# Antibody edits against a bacterial glycine cleavage system H protein

A methionine in a loop marks this site on the bacterial glycine cleavage system H protein, alongside strands bearing valines, a tyrosine and several acidic side chains.

Target sequence: MTDNTLPQDRSYTSEHIWLLEDDDGFIVGISDFAQAQLQEVVYVDMPAVGDMLEAGKEFGSVESMKSVNALFSPVSGKVAATNASLEDQPGLVNSDCYGQGWIVRLRKTDAPQTAPLLSAEEYQKFLGSLA

Starting antibody Fv: VH: EVQLVQSGAEVKKPGSSVKVSCKASGGTFSRRIVSWVRQAPGQGLEWMGGIIPKLGATNYAQKFQGRVTITADESTSTAYMELSSLRSEDTAVYYCARRGDRPRRYPIWGQGTLVTVSS VL: NFMLTQPHSVSESPGKTVTISCTRSSGSIRSTSVYWYQQRPGSAPTTVIYRGSSRPSGVPDRFSGSIDSSSNSASLTISGLKTEDEADYYCQSYDNDISQWVFGGGTKLTVL

Co-folded model of the target and the binder:
């Protein structure tokens, strides 16, 4: 996390999850801070397509040899897709956490429930406050 | 769908070693962490260690460091746990466990292998 | 290092509800996934809850899991108890400080 600018087009949670809205709905992944703390990711536990996620609740996990971290949904919604590439290439979470390392896509709904969301600037400030 | 089939029961003398196998059939093997868990008679579950077969990377519980060796053979889809310098308190059922393949992405367990250590 | 503490035993009548607690001694219960296993005598464990509250296919709806950050605990709740639910139950989580899986001590559920 030494030099990377946080993408400004998405929101973040204090549990290091990013939320990006596009025309098709919501995309969810983990931040560069989170992937760096994990080191080499070897497994991503993803929900099934059709599962209902609840904002603030665990929906999956990311596992490395050193760490197992729960993933918390930033928004309530139905899982529209999961990143099938992570079955064979979980290291995409490390190498491209904001792009090809995305984890789930949720269907767009009106006025979805969310966890507390931070802008990129707010998230950067939050990261500076950690020990 | 994936099943974990373990080797049969063993009777061992103190001071010897035992090597238990765990074959994954009907599914993937190489990138799933295989864990070993034991249970002494009347006792709870105790995690011993695990391996990522593709990488050969291992992690052992501190209690067993130096006595346990976990290995994997990708060509036979089999993980192994070897416990050395056996004592009577190592008498237990030894389980392998790992996450199942989609859609069963939760832990599945082998049937267990009883190892009896008696003089 | 943390411990996961479960009650040694719980009992309840058929048709009633029981809750088995799993309290983490240090660090947040939310930091890693919590799993619950059922083990009947003479059998291997089977997963009844994963990811804190998710239920494997084939596990009855009367089994539920929850996480309570304020008490730093996970709970397994079994409603509509049946005699076949009589078993030992274990929680499991991961200790990121020592990179090791941790089991709770187990809870014997008796259905009277």
């Amino acid at each position: 996390m030494t030099d990377n600018t946080l993408p400004q087009d998405r929101s973040y949670t204090s549990e290091h999850i990013w939320l990006l809205e596009d025309d098709d709905g919501f995309i969810v992944g983990i931040s560069d801070f989170a992937q760096a703390q994990l080191q080499e990711v070897v497994y991503v536990d993803m929900p099934a397509v059709g599962d209902m996620l609840e904002a603030g609740k665990e929906f999956g996990s990311v596992e490395s040899m050193k760490s197992v971290n729960a993933l918390f949904s930033p928004v309530s919604g139905k899982v529209a897709a999961t990143n099938a590439s992570l079955e064979d290439q979980p290291g995409l979470v490390n190498s491209d956490c904001y792009g090809q390392g995305w984890i789930v896509r949720l269907r767009k709904t009106d006025a979805p429930q969310t966890a507390p969301l931070l802008s990129a600037e707010e998230y950067q400030k939050f990261l500076g406050s950690l020990a | 769908e994936v099943q974990l089939v373990q080797s049969g029961a063993e009777v061992k003398k103190p001071g010897s070693s035992v090597k238990v196998s765990c074959k994954a059939s009907g599914g993937t093997f190489s990138r799933r962490i295989v864990s070993w868990v034991r249970q002494a008679p009347g006792q709870g579950l105790e995690w011993m260690g695990g391996i990522i077969p593709k990488l050969g990377a291992t992690n052992y519980a501190q209690k067993f460091q130096g006595r346990v060796t976990i290995t994997a053979d990708e060509s036979t889809s089999t993980a192994y746990m070897e416990l050395s310098s056996l004592r009577s308190e190592d008498t237990a059922v030894y389980y392998c466990a790992r996450r199942g393949d989609r859609p069963r992405r939760y832990p599945i367990w082998g049937q267990g292998t009883l190892v009896t250590v008696s003089s | 290092n943390f411990m996961l503490t479960q009650p040694h035993s719980v009992s309840e009548s058929p048709g009633k509800t029981v809750t088995i607690s799993c309290t983490r001694s240090s660090g947040s219960i939310r930091s890693t996934s919590v799993y619950w296993y059922q083990q009947r005598p003479g059998s291997a464990p089977t997963t009844v809850i994963y990811r804190g509250s998710s239920r494997p296919s084939g596990v009855p709806d009367r089994f539920s899991g929850s996480i309570d950050s304020s008490s730093n605990s996970a709970s397994l709740t079994i409603s509509g108890l049946k005699t076949e639910d009589e078993a030992d139950y274990y929680c499991q989580s991961y200790d990121n400080d020592i990179s090791q899986w941790v089991f709770g001590g187990g809870t014997k559920l008796t259905v009277l």

All structures and effects on binding described here came from computation, with nothing measured experimentally. Antibody residues are labelled heavy or light and numbered sequentially along each chain, and unlabelled residues belong to the target. Each mutant was built from and compared with the baseline, the best design up to that point.

## 1. Heavy I52L and light S31Q

Heavy Ile52 in CDR-H2 rested against the target's Val42 and Met65, while light Ser31 in CDR-L1 shared a backbone-to-backbone hydrogen bond with Ala70. The mutant was predicted to bind better and became the baseline.

Leucine kept only the Val42 contact. Glutamine preserved the Ala70 bond, which needs no particular side chain. These contacts did not explain the gain.

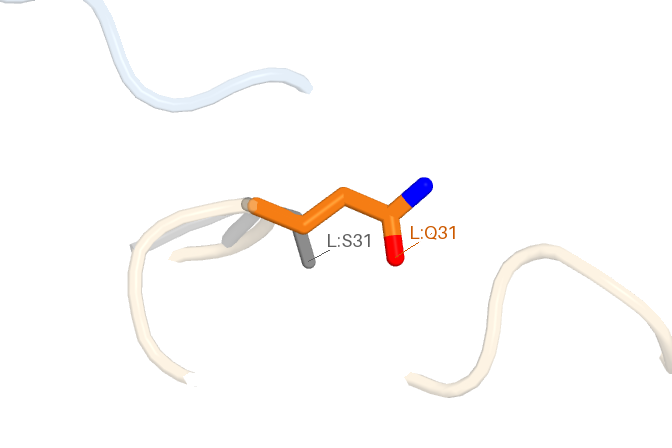
Light S31Q, with the old side chain gray and the new one orange; target residues, blue in close-ups, were too distant to draw here. Dashes in these pictures mark polar contacts in a single prediction; only those that persist from model to model count as bonds in the text.

## 2. Heavy A57L and light R30K

Heavy Ala57 in CDR-H2 touched Met65. Light Arg30 in CDR-L1 formed a salt bridge with Glu15, bonded to the Gly56 backbone and lay against Phe72. This mutant scored below the baseline and was dropped.

Leucine still met Met65, but lysine retained only Phe72. Its shorter reach may have cost the polar contacts, or leucine may have been too bulky for an alanine's place.

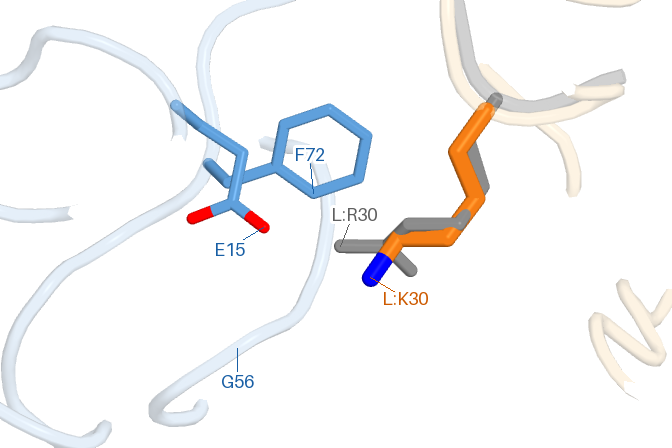
Light R30K with target Glu15, Gly56 and Phe72.

## 3. Light S33H and light Y35L

In CDR-L1, light Ser33 hydrogen-bonded to Glu58, and light Tyr35 only grazed Glu63. Predicted binding was about unchanged, so the baseline stood.

Histidine maintained the Glu58 bond, and leucine made no lasting contact. Keeping the polar link while giving up a marginal contact plausibly cost little.

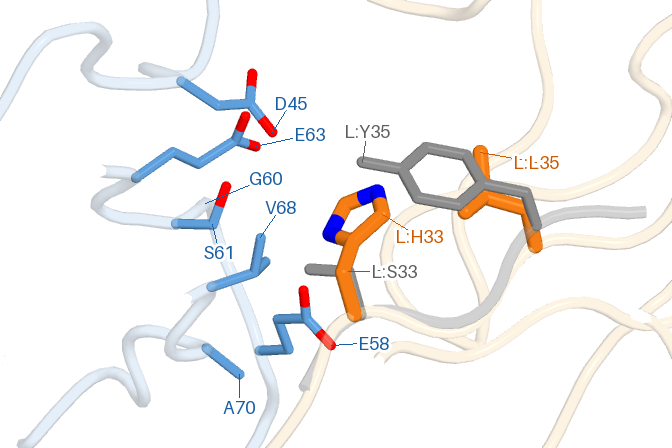
Light S33H and Y35L with target residues including Glu58, Glu63 and Val68.

## 4. Light R30M and light N96E

Light Arg30 engaged Glu15, Gly56 and Phe72, while light Asn96 in CDR-L3 touched Ser67 and bonded to the Val68 backbone. The pair was computed to be strongly unfavorable and was not kept.

Methionine held only Phe72, and glutamate merely brushed Lys66, Ser67 and Asn69. Besides losing polar contacts, the edits removed a positive charge and added a negative one, probably a poor match for this acidic surface.

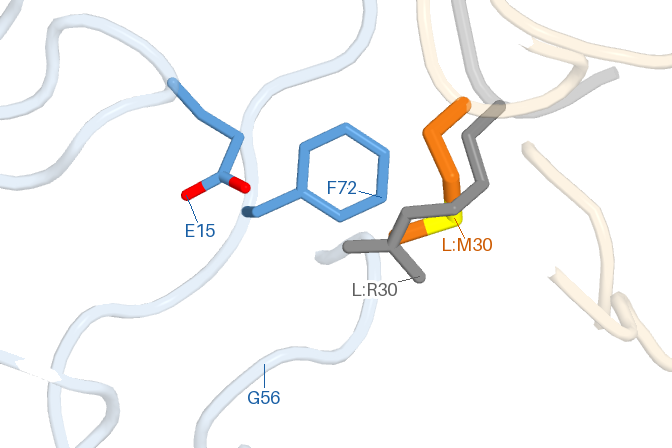
Light R30M beside target Glu15, Gly56 and Phe72.

## 5. Heavy A57V and light T32W

Heavy Ala57 sat against Met65, and light Thr32 in CDR-L1 against Val68. Enlarging both was expected to hurt binding, and the baseline remained.

Valine stayed on Met65, whereas tryptophan lay on Asn69 instead of Val68. The large ring may have fitted poorly. However, both mutants that enlarged heavy Ala57 had now lost ground, so either edit could have been responsible.

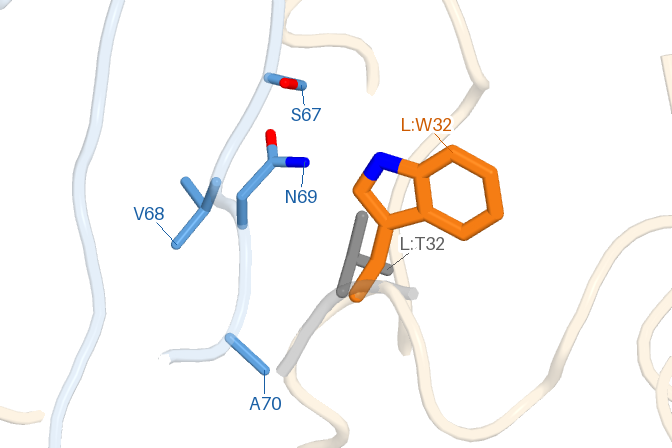
Light T32W with target Ser67, Val68, Asn69 and Ala70.

## 6. Heavy L52M and light S33Y

Heavy Leu52 contacted Val42, and light Ser33 bonded to Glu58. The mutant scored far below the baseline and was discarded.

Methionine still touched Val42. Tyrosine gave up Glu58 to bond with Asp45 and press against Gly60 and Ser61, and light Arg30 lost its Glu15 salt bridge. Since histidine had been tolerated here, the longer tyrosine may have displaced CDR-L1, though a cost from methionine could not be excluded.

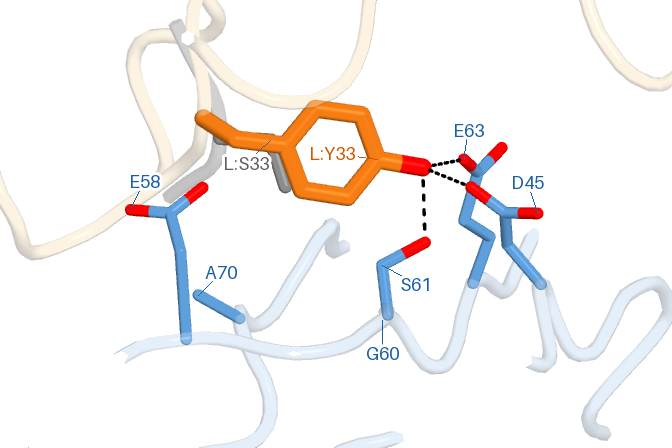
Light S33Y with target residues including Asp45, Glu58, Gly60 and Ser61.

## 7. Heavy R105V and light R30L

Heavy Arg105 in CDR-H3 paired with Asp45 and Glu87 and bonded to the Val44 backbone. Light Arg30 reached Glu15, Gly56 and Phe72. Replacing both left computed binding roughly level, and neither edit was adopted.

Valine only skimmed Tyr43 and Asp45, and leucine kept just Phe72. The contacts did not explain why these losses were tolerated, but neither arginine appeared indispensable.

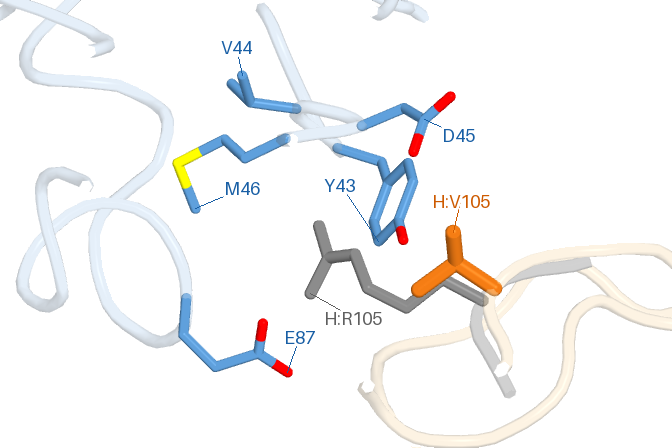
Heavy R105V with target Tyr43, Val44, Asp45, Met46 and Glu87.

## 8. Heavy R32G and light R30L

Heavy Arg32 in CDR-H1 lay on Tyr43 and formed a salt bridge with Glu87, while light Arg30 held its contacts with Glu15, Gly56 and Phe72. The combination was predicted to diminish binding and was set aside.

Leucine again kept only Phe72. Glycine made no stable contact, and neighboring heavy Ile33 left Val42 and Met65. Because light R30L had been tolerated in mutant 7, a loosened CDR-H1 seemed the likelier cause.

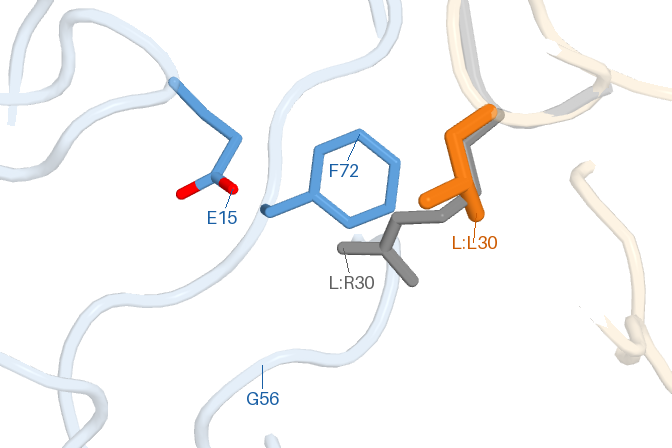
Light R30L near target Glu15, Gly56 and Phe72.

## 9. Light T32S and light Y94F

Light Thr32 touched Val68. Light Tyr94 in CDR-L3 covered Lys66, Ser67 and Val68 and hydrogen-bonded to the Met65 and Lys66 backbones. Together the edits were expected to help binding, and both entered the baseline.

Serine gained a hydrogen bond to the Val68 backbone, while phenylalanine kept the ring's packing without tyrosine's hydrogen bonds. The new bond, or no longer having to bury a hydroxyl, could have accounted for the gain.

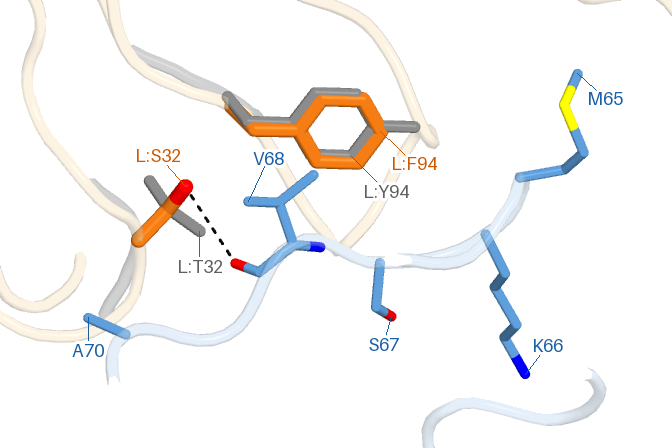
Light Y94F and T32S with target Met65, Lys66, Ser67, Val68 and Ala70.

## 10. Heavy R104I and light P56A

Neither heavy Arg104 in CDR-H3 nor light Pro56 in CDR-L2 touched the target consistently. The mutant scored above the baseline and replaced it.

Isoleucine just reached Tyr43, and alanine remained out of contact. Heavy Arg105 gained packing against Asp45 as heavy Arg99 lost its hold there. An indirect effect on loop shape was possible, but the contacts offered no clear explanation.

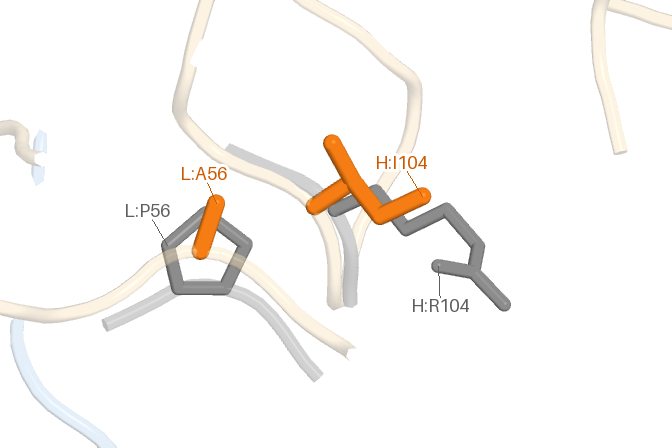
Heavy R104I and light P56A, with no target residue near enough to draw.

## 11. Light F94T and light S99Y

In CDR-L3, light Phe94 spanned Lys66 to Val68, and light Ser99 touched Lys66 and bonded to its backbone. This mutant was predicted to bind worse and went no further.

Threonine reached only Val68. Tyrosine bonded to Glu63 and the Lys66 backbone and also touched Met65 and Val68, but light Asn96 and light Trp101 both lost Val68. The added contacts apparently did not offset a poorer fit around that valine.

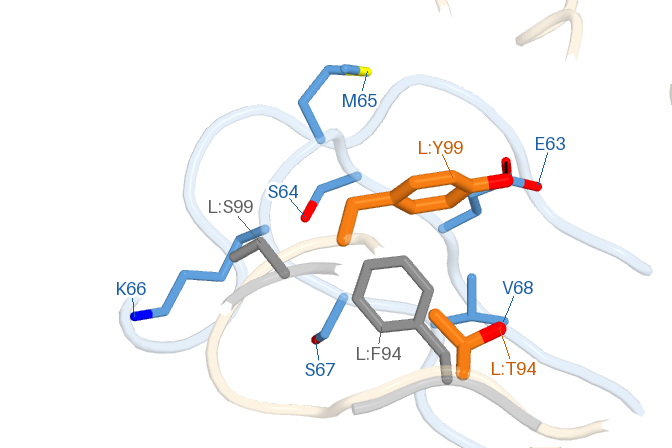
Light S99Y and F94T with the target stretch from Glu63 to Val68.

## 12. Heavy I104L and light R51G

Heavy Ile104 grazed Tyr43. Light Arg51 in CDR-L2 formed a salt bridge with Asp45, leaned on Glu58 and bonded to the Met46 backbone. The mutant scored about level with the baseline, which was retained.

Leucine had no persistent contact, and glycine scarcely reached Glu58. New salt bridges, from heavy Arg32 to Glu87 and from heavy Arg105 to Asp45, may have compensated.

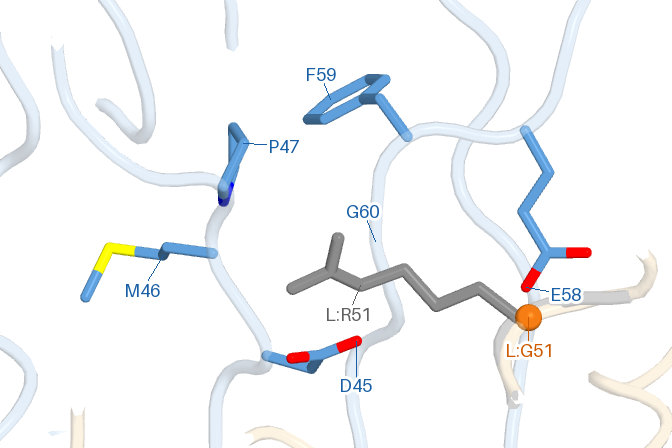
Light R51G with target residues including Asp45, Met46 and Glu58.

## 13. Light N96S and light S99R

Light Asn96 touched Ser67 and bonded to Asn69 and the Val68 backbone, while light Ser99 bonded to the Lys66 backbone. The edits were computed to be roughly neutral and were not carried forward.

Serine stayed against Ser67 and arginine against Lys66, but the hydrogen bonds disappeared. Those bonds may have contributed little, or the added positive charge may have offset their loss.

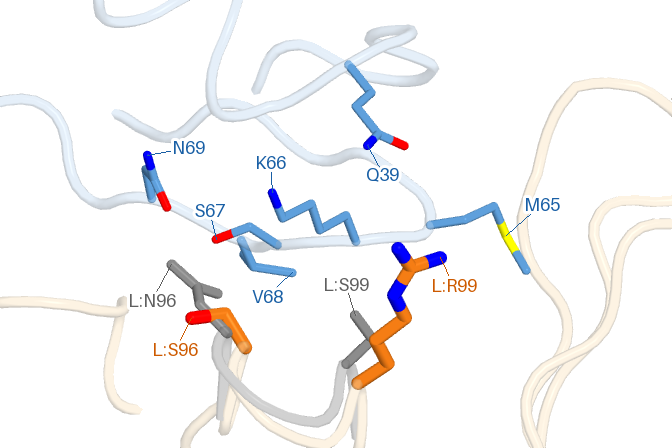
Light N96S and S99R with target residues including Lys66, Ser67, Val68 and Asn69.

## 14. Heavy I33G and heavy I104L

Heavy Ile33 in CDR-H1 nestled among Val42, Glu63 and Met65, while heavy Ile104 lightly touched Tyr43. Binding was predicted to be much worse, so the baseline stood.

Neither new residue held a contact with the target. Heavy I104L had been tolerated in mutant 12, which pointed to the glycine: it probably left a hydrophobic gap and made the loop more flexible.

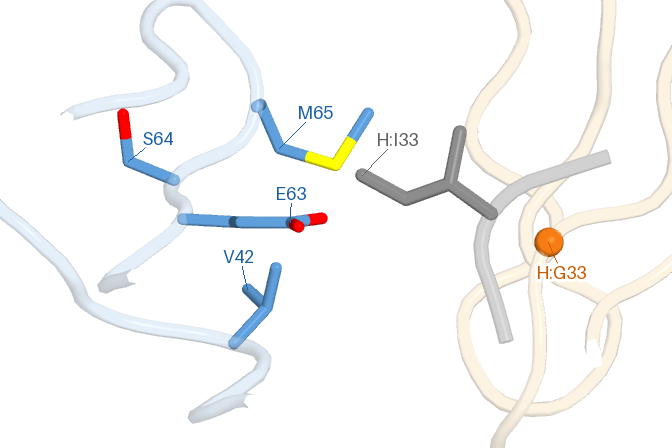
Heavy I33G with target Val42, Glu63, Ser64 and Met65.

## The final design and what the predictions favored

Mutant 10 was the best overall and was predicted to bind far better than the start, with a confidently modelled interface. It carried heavy I52L and R104I together with light S31Q, T32S, P56A and Y94F.

Final sequence: VH: EVQLVQSGAEVKKPGSSVKVSCKASGGTFSRRIVSWVRQAPGQGLEWMGGILPKLGATNYAQKFQGRVTITADESTSTAYMELSSLRSEDTAVYYCARRGDRPIRYPIWGQGTLVTVSS VL: NFMLTQPHSVSESPGKTVTISCTRSSGSIRQSSVYWYQQRPGSAPTTVIYRGSSRASGVPDRFSGSIDSSSNSASLTISGLKTEDEADYYCQSFDNDISQWVFGGGTKLTVL

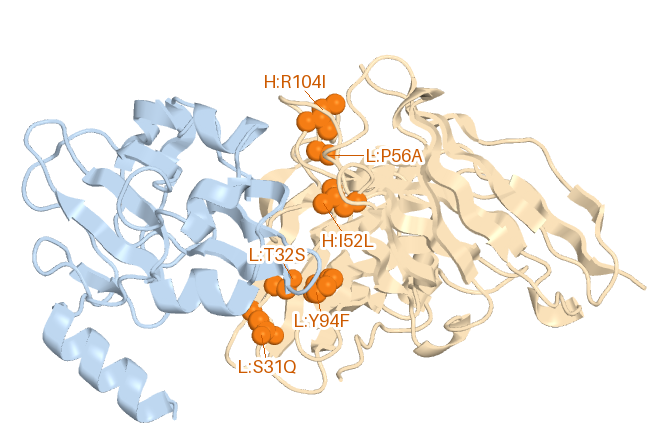
The final complex, with the target pale blue, the binder pale orange and side chains that differ from the start as orange spheres.

Because edits came in pairs, preferences at single positions remained inferences. The predictions favored hydrophobic cover for Val42 and Met65, supplied by heavy Ile33, heavy Leu52 and a small heavy Ala57. Along Lys66 to Ala70, they favored aromatic packing from light Phe94 and light Trp101, with light Gln31 and a compact light Ser32 bonding to the target backbone. A small hydrogen-bond donor, light Ser33, suited Glu58.

Arginines met the surrounding acids, including Asp45, Glu63, Glu87 and Asp88. Several could be replaced at little predicted cost, although heavy Arg32 on Tyr43 seemed worth keeping. The predictions disfavored mutants with glycine at heavy 32 or 33, more bulk at heavy 57, tryptophan at light 32, tyrosine at light 33, no ring at light 94 or an acid at light 96, even where they added new contacts.